Side-chain choices in a minibinder for a RiboL-PSP-HEPN domain protein

The surface that the binder covered was a mostly helical patch on a RiboL-PSP-HEPN domain-containing protein from Pseudomonadota. It combined aromatic and aliphatic side chains with serines and lysines, and a 79-residue minibinder lay against it with two helices. The structures and outcomes described here are computed predictions, plausible but untested by experiment.

Target sequence: MQSAYFKEAALSEGRRKLSRRKQYEQRTELERIESQWKKMTGLHTREEWSAAVVRAATAAEISANLAIRREFSTRSQFDEKLVNSFLKWANGLDGKMSKLLLPLLEGQEHHAAVSRLYRLAKAVNEKRNAIAHRGEFCNEAEASAVVAKSKEFVLGLVRLYEPNFTLRDEC

Starting binder sequence: NEKLDHAEFLLHLFKQLREKAKEGTLSPDERVVYNYLRDFLEEVAILTDEDIERMAFGSEELTRRFKELQRQILQVFNQ

Modelled complex:
């Protein structure tokens, strides 16, 4: 009886510590998304179209990381360090959505919404890869279109977990 | 360097999950991770010597570590 009580108390304390760290990291991820978006708007204003697209895609990728961490943390035995390793090796935005987030959501409430958002992620990821890996250039119309898709993706995905999340409307 | 350390760690995890797959004891979240790691390791297994040398930035030490990792992955897939 007393051994089981101490074991239960120790497990409860460990879970509380992990919960506080997860909340801090989740807040930090939101701040990183906002920071990338601010940098993107500055680049767009300076007519650095390709760089703006890469920053918008980065904000989208961080948003996918947030969703993946939230889904693992609520029902998975994999600890935070292991999830961080997965995210370091994920194949960019498309891989994170198709190989981690959507499979985790199979049969879950958010699956339909995230499936719709994945179409935006594919478009954003394709343009980002064209710029970063194939050396393609991006004009104003293309950049603005990708930025708009990225914004819809970021807001749509993050608000599933943080309903009050907003991005500044500077583009 | 850091990327290689993570890949070696992920191969170890894959071996553990593969044993659970053989036993039929994978949970749904473990199956997601198992499929993800299998796809990742397959991509590493098909890297050419040129790809590895490029990723190693000319380091003979990192090149040797990458090639050894690739051999280990192929051994695991052949079991």
């Amino acid at each position: 009886m007393q051994s089981a009580y101490f074991k239960e108390a120790a497990l409860s304390e460990g879970r509380r510590k992990l919960s506080r760290r997860k909340q801090y990291e989740q807040r930090t991820e939101l701040e990183r998304i906002e920071s990338q978006w601010k940098k993107m708007t500055g680049l767009h204003t300076r007519e650095e179209w390709s760089a703006a697209v890469v920053r918008a895609a980065t904000a989208a990728e961080i948003s996918a990381n947030l969703a993946i961490r939230r889904e693992f943390s609520t029902r998975s035995q994999f600890d935070e360090k292991l999830v961080n390793s997965f995210l370091k090796w994920a194949n960019g935005l498309d891989g994170k959505m198709s190989k981690l987030l959507l499979p985790l959501l199979e049969g879950q409430e958010h699956h339909a919404a995230v499936s719709r958002l994945y179409r935006l992620a594919k478009a954003v990821n394709e343009k980002r890869n064209a710029i970063a890996h194939r050396g393609e250039f991006c004009n104003e119309a293309e950049a603005s279109a990708v930025v708009a898709k990225s914004k819809e993706f970021v807001l749509g995905l993050v608000r599933l977990y943080e309903p009050n999340f907003t991005l500044r409307d500077e583009c | 360097n850091e990327k290689l350390d993570h890949a070696e760690f992920l191969l170890h995890l894959f071996k553990q999950l593969r044993e659970k797959a053989k036993e039929g004891t994978l949970s749904p979240d473990e199956r997601v991770v198992y499929n993800y790691l299998r796809d990742f390791l397959e991509e590493v297994a098909i890297l050419t010597d040129e790809d590895i040398e490029r990723m190693a930035f000319g380091s003979e030490e990192l090149t040797r570590r990458f090639k050894e990792l690739q051999r280990q992955i192929l051994q695991v897939f052949n079991q």

At the start, the binder's first helix ran along target L82, S85, F86, K88 and W89. Its second helix shared target F86 and W89 and also reached F72, F78, K99, L100, P103 and L104. Each candidate was made from the best design so far and compared with it.

The first candidate carried V32I, in the second helix, and its predicted binding strength was about level with that of the start. Valine had rested against target L100, P103 and L104, whereas isoleucine met only P103 and L104. The extra carbon apparently brought no net benefit on this nonpolar patch, and valine stayed.

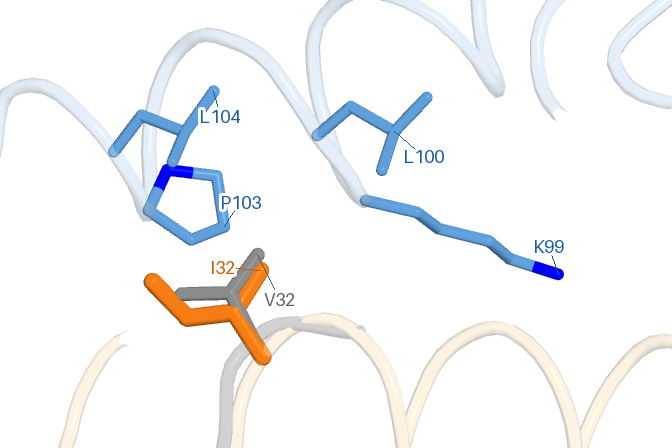
V32I is shown with the old side chain in gray, the new one in orange, and target K99, L100, P103 and L104 in blue. Only one of the repeated predictions is pictured each time, with dashes for its possible hydrogen bonds; a bond that most other predictions lack is treated as absent in the text.

With K3F, near the beginning of the first helix, predicted binding improved greatly. Both side chains lay against target W89, but an aromatic ring probably offered the tryptophan a broader, less flexible partner than lysine did. Binder H6 also gained a hydrogen bond to that tryptophan. Although some contacts disappeared, including the salt bridge from binder E43 to target K99, K3F was carried forward.

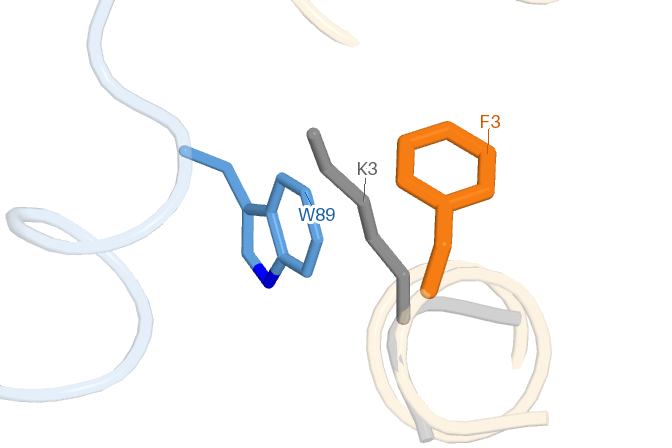
K3F is shown beside target W89, with the old binder laid onto the new pose.

For predicted binding, L17I in the first helix was inconsequential. Leucine touched target Y5, and its isomer touched both Y5 and F78. The added contact did not translate into an advantage, so leucine was retained.

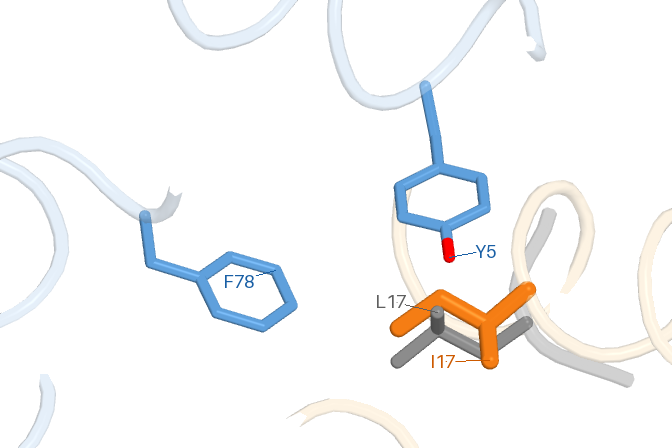
L17I is shown with target Y5 and F78.

The modelled binding strength of the F57G variant was similar to that of the best design so far. This loop position made no lasting contact with the target in either form, which may explain why losing an entire ring mattered so little. The mutation was not kept.

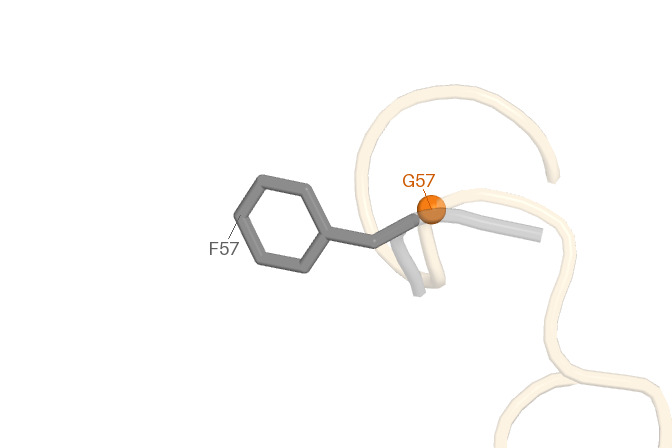
F57G is shown with no target residue near enough to be drawn.

With F9W/D29L, predicted binding worsened. In the first helix, tryptophan preserved the contact with target L82 and added K81. In the second, aspartate had touched only target S76, while leucine also reached F72, R75, F78 and L104. These wider contacts did not explain the decline, and neither mutation could be blamed individually. Both were discarded.

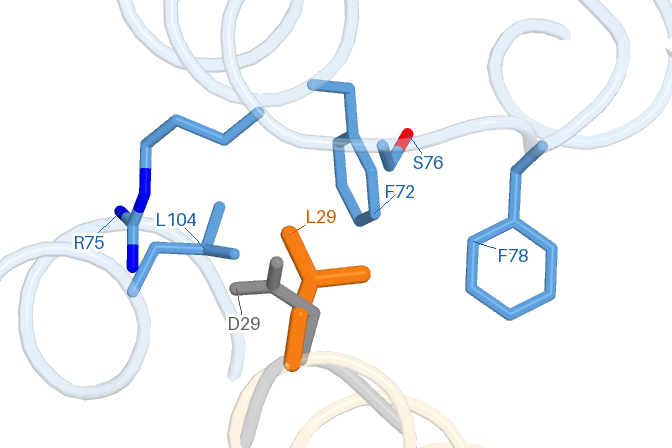
D29L is shown among target F72, R75, S76, F78 and L104.

The loop mutation S27T had little effect on computed binding. The binder shifted on the target, but neither serine nor threonine made a persistent contact with it. Serine remained.

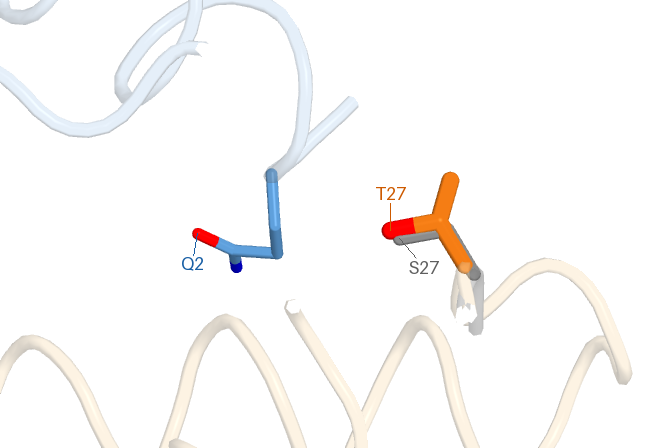
S27T is shown with target Q2.

Predicted binding strength for F40V, in the second helix, was lower than for the best design so far. Valine still touched target W89, as phenylalanine had, but the binder moved. Its A7 and L10 came against the tryptophan, and its H6 lost the hydrogen bond there. A small branched side chain probably supported this arrangement less well than a ring, and F40 was retained.

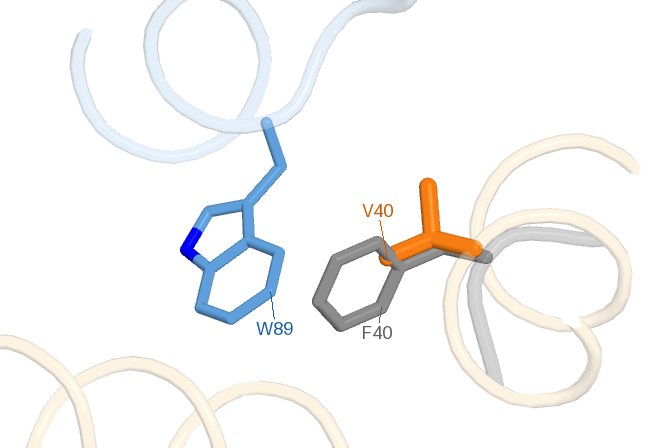
F40V is shown beside target W89.

With F9Q/E43R, modelled binding improved. In the first helix, phenylalanine had rested on target L82, which glutamine only grazed. In the second, glutamate had lacked a stable partner, and arginine brushed target W89 and N91. The binder shifted, and its D39 lost a salt bridge to target K99. The contacts gave no clear reason for the gain, which could be credited only to the pair. Both mutations were carried forward with K3F.

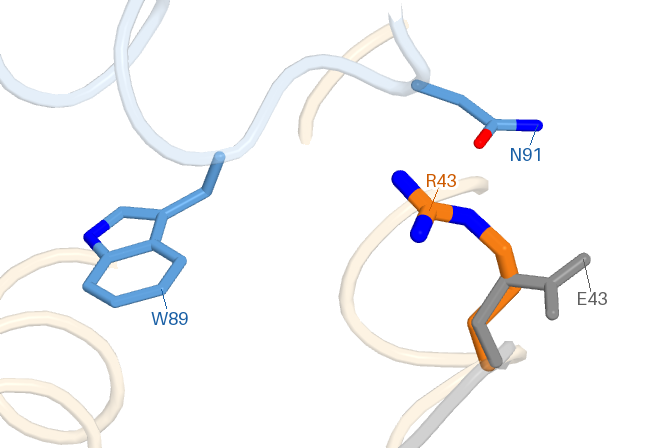
E43R is shown with target W89 and N91.

For predicted binding, L10F in the first helix was beneficial. Leucine had touched only target F86, whereas phenylalanine spanned S85, F86 and W89. The larger ring plausibly filled the space beside the two target aromatics, outweighing losses such as the hydrogen bond from binder H6 to target S85. L10F joined the retained mutations.

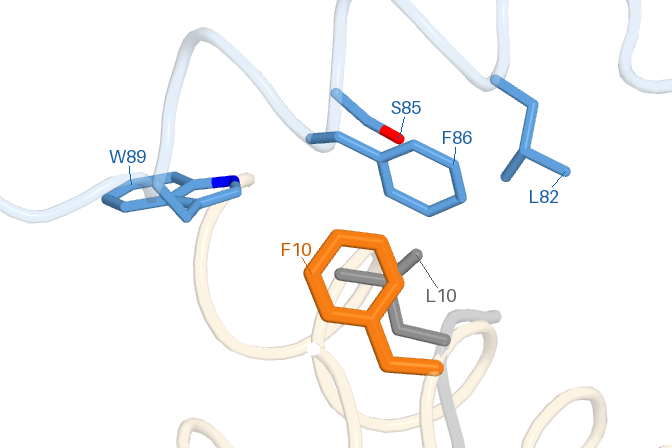
L10F is shown with target L82, S85, F86 and W89.

The computed binding strength of F10Q/Y36F fell below that of the best design so far. Glutamine replaced the ring's packing with a hydrogen bond to target S85. In the second helix, binder F36 still lay against target F86, A90 and L100 but, lacking tyrosine's hydroxyl, lost the hydrogen bonds to the backbone of F86 and A90. Either change could have been costly, and neither was kept.

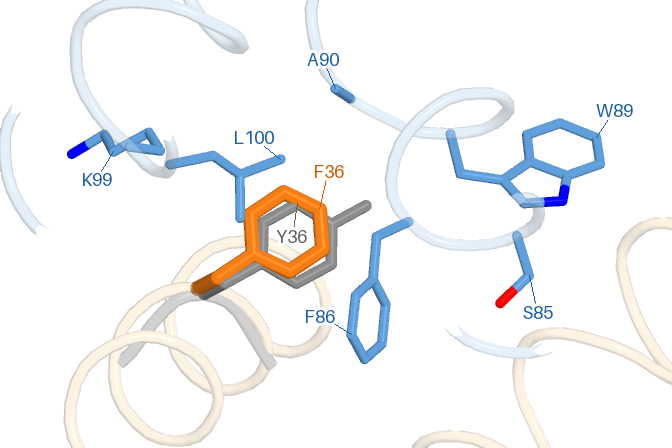
Y36F is shown with target S85, F86, W89, A90, K99 and L100.

With F10Q/V32K, predicted binding worsened sharply. The binder could not be placed reliably on the target, so its new contacts were unknown. Previously, binder F10 had covered target S85, F86 and W89, and binder V32 had met target P103 and L104. Putting polar or charged groups at both largely nonpolar sites may have loosened both helices at once. The pair was dropped.

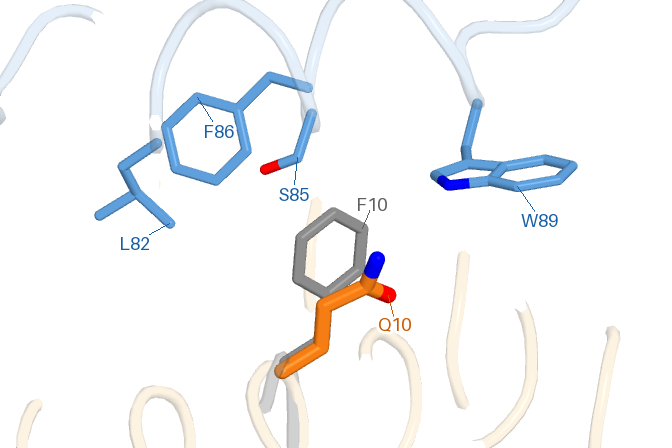
F10Q is shown near target L82, S85, F86 and W89, with the variant laid onto the earlier design's pose.

For modelled binding, Y36V was very harmful. Valine touched target K99 and L100 but lost tyrosine's packing and backbone hydrogen bonds at F86 and A90, presumably because it was too short and had no hydroxyl. A new hydrogen bond from binder R43 to target N91 did not compensate, and tyrosine stayed.

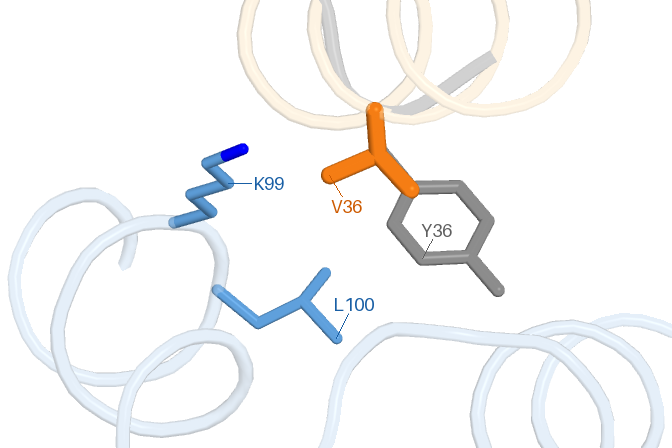
Y36V is shown with target K99 and L100, with the old binder laid onto the new pose.

Predicted binding strength for F10A was far lower than for the best design so far. Alanine held no lasting contact where phenylalanine had met target S85, F86 and W89. The binder also shifted, and its H6 no longer rested on target S85. This single mutation supported the inference that position 10 needed bulk to reach the target, and it was rejected.

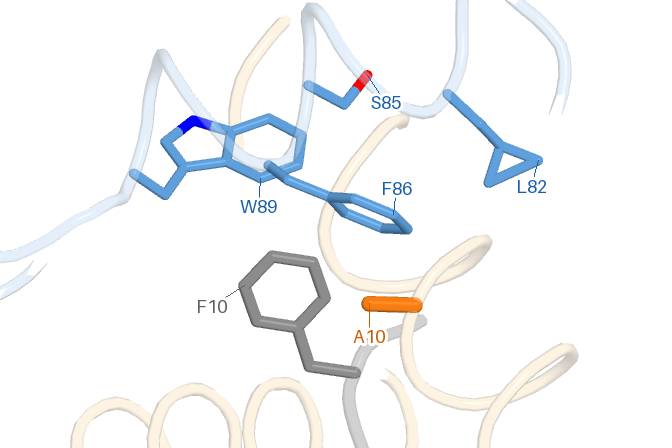
F10A is shown with target L82, S85, F86 and W89.

With E2K/F10M, both in the first helix, computed binding worsened. Reversing the charge at position 2 removed the salt bridge to target K88 and left a lysine that only skimmed target W89. Methionine reached target F86 but missed S85 and W89. Target W89 also lost its hydrogen bond with binder H6 and its packing with binder F40. The costs of the two mutations could not be separated, and both were discarded.

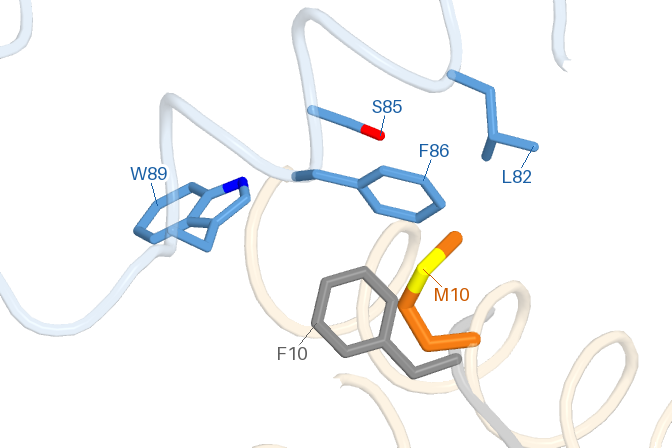
F10M is shown with target L82, S85, F86 and W89.

For predicted binding, F3M/Y36M was strongly detrimental. Binder M3 still touched target W89, while binder M36 met target F86 and L100 but lost the contact with A90 and the backbone hydrogen bonds. Flexible nonpolar chains seemed a poor substitute for the two rings, although the share of each was unresolved. Neither mutation was kept.

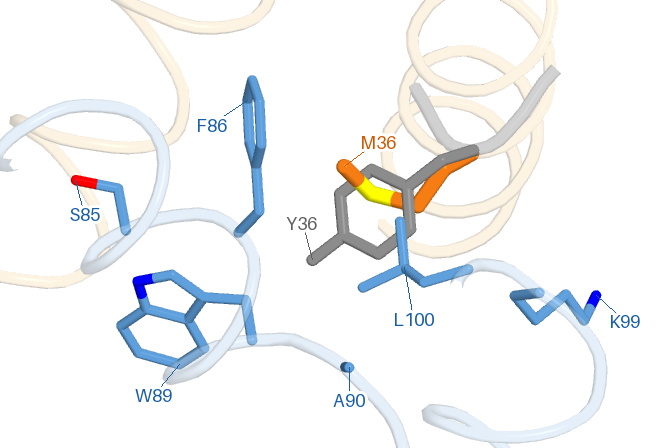
Y36M is shown with target S85, F86, W89, A90, K99 and L100.

The best design overall was K3F/F9Q/L10F/E43R. It had a confidently modelled interface and was predicted to bind far better than the start.

Final binder sequence: NEFLDHAEQFLHLFKQLREKAKEGTLSPDERVVYNYLRDFLERVAILTDEDIERMAFGSEELTRRFKELQRQILQVFNQ

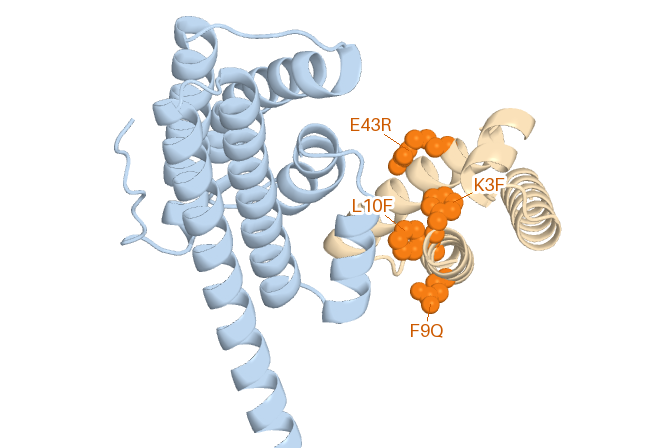
The whole final complex is shown with the target in pale blue, the binder in pale orange, and the side chains that differ from the start as orange spheres.

Taken together, the predictions favored a binder that gathered aromatic side chains around target W89 and F86. Phenylalanine suited binder positions 3, 10 and 40, and position 36 was best served by tyrosine, which combined ring packing with hydrogen bonds to the target backbone. Binder E2 and H6 added polar links to target K88 and W89, though neither was tested alone. Aliphatic residues at binder positions 13, 32 and 33 covered the neighboring nonpolar surface, including target F72, F78, L82, P103 and L104. Binder Q9 and R43 were favored as a pair, for reasons that remained unclear.

The loop mutations and exchanges between similar aliphatic residues made little predicted difference, and extra contacts alone were an unreliable guide. What the predictions most consistently disfavored was shrinking the rings at binder positions 10, 36 and 40, along with combinations that put polar or flexible side chains in place of the aromatics around target W89 and F86.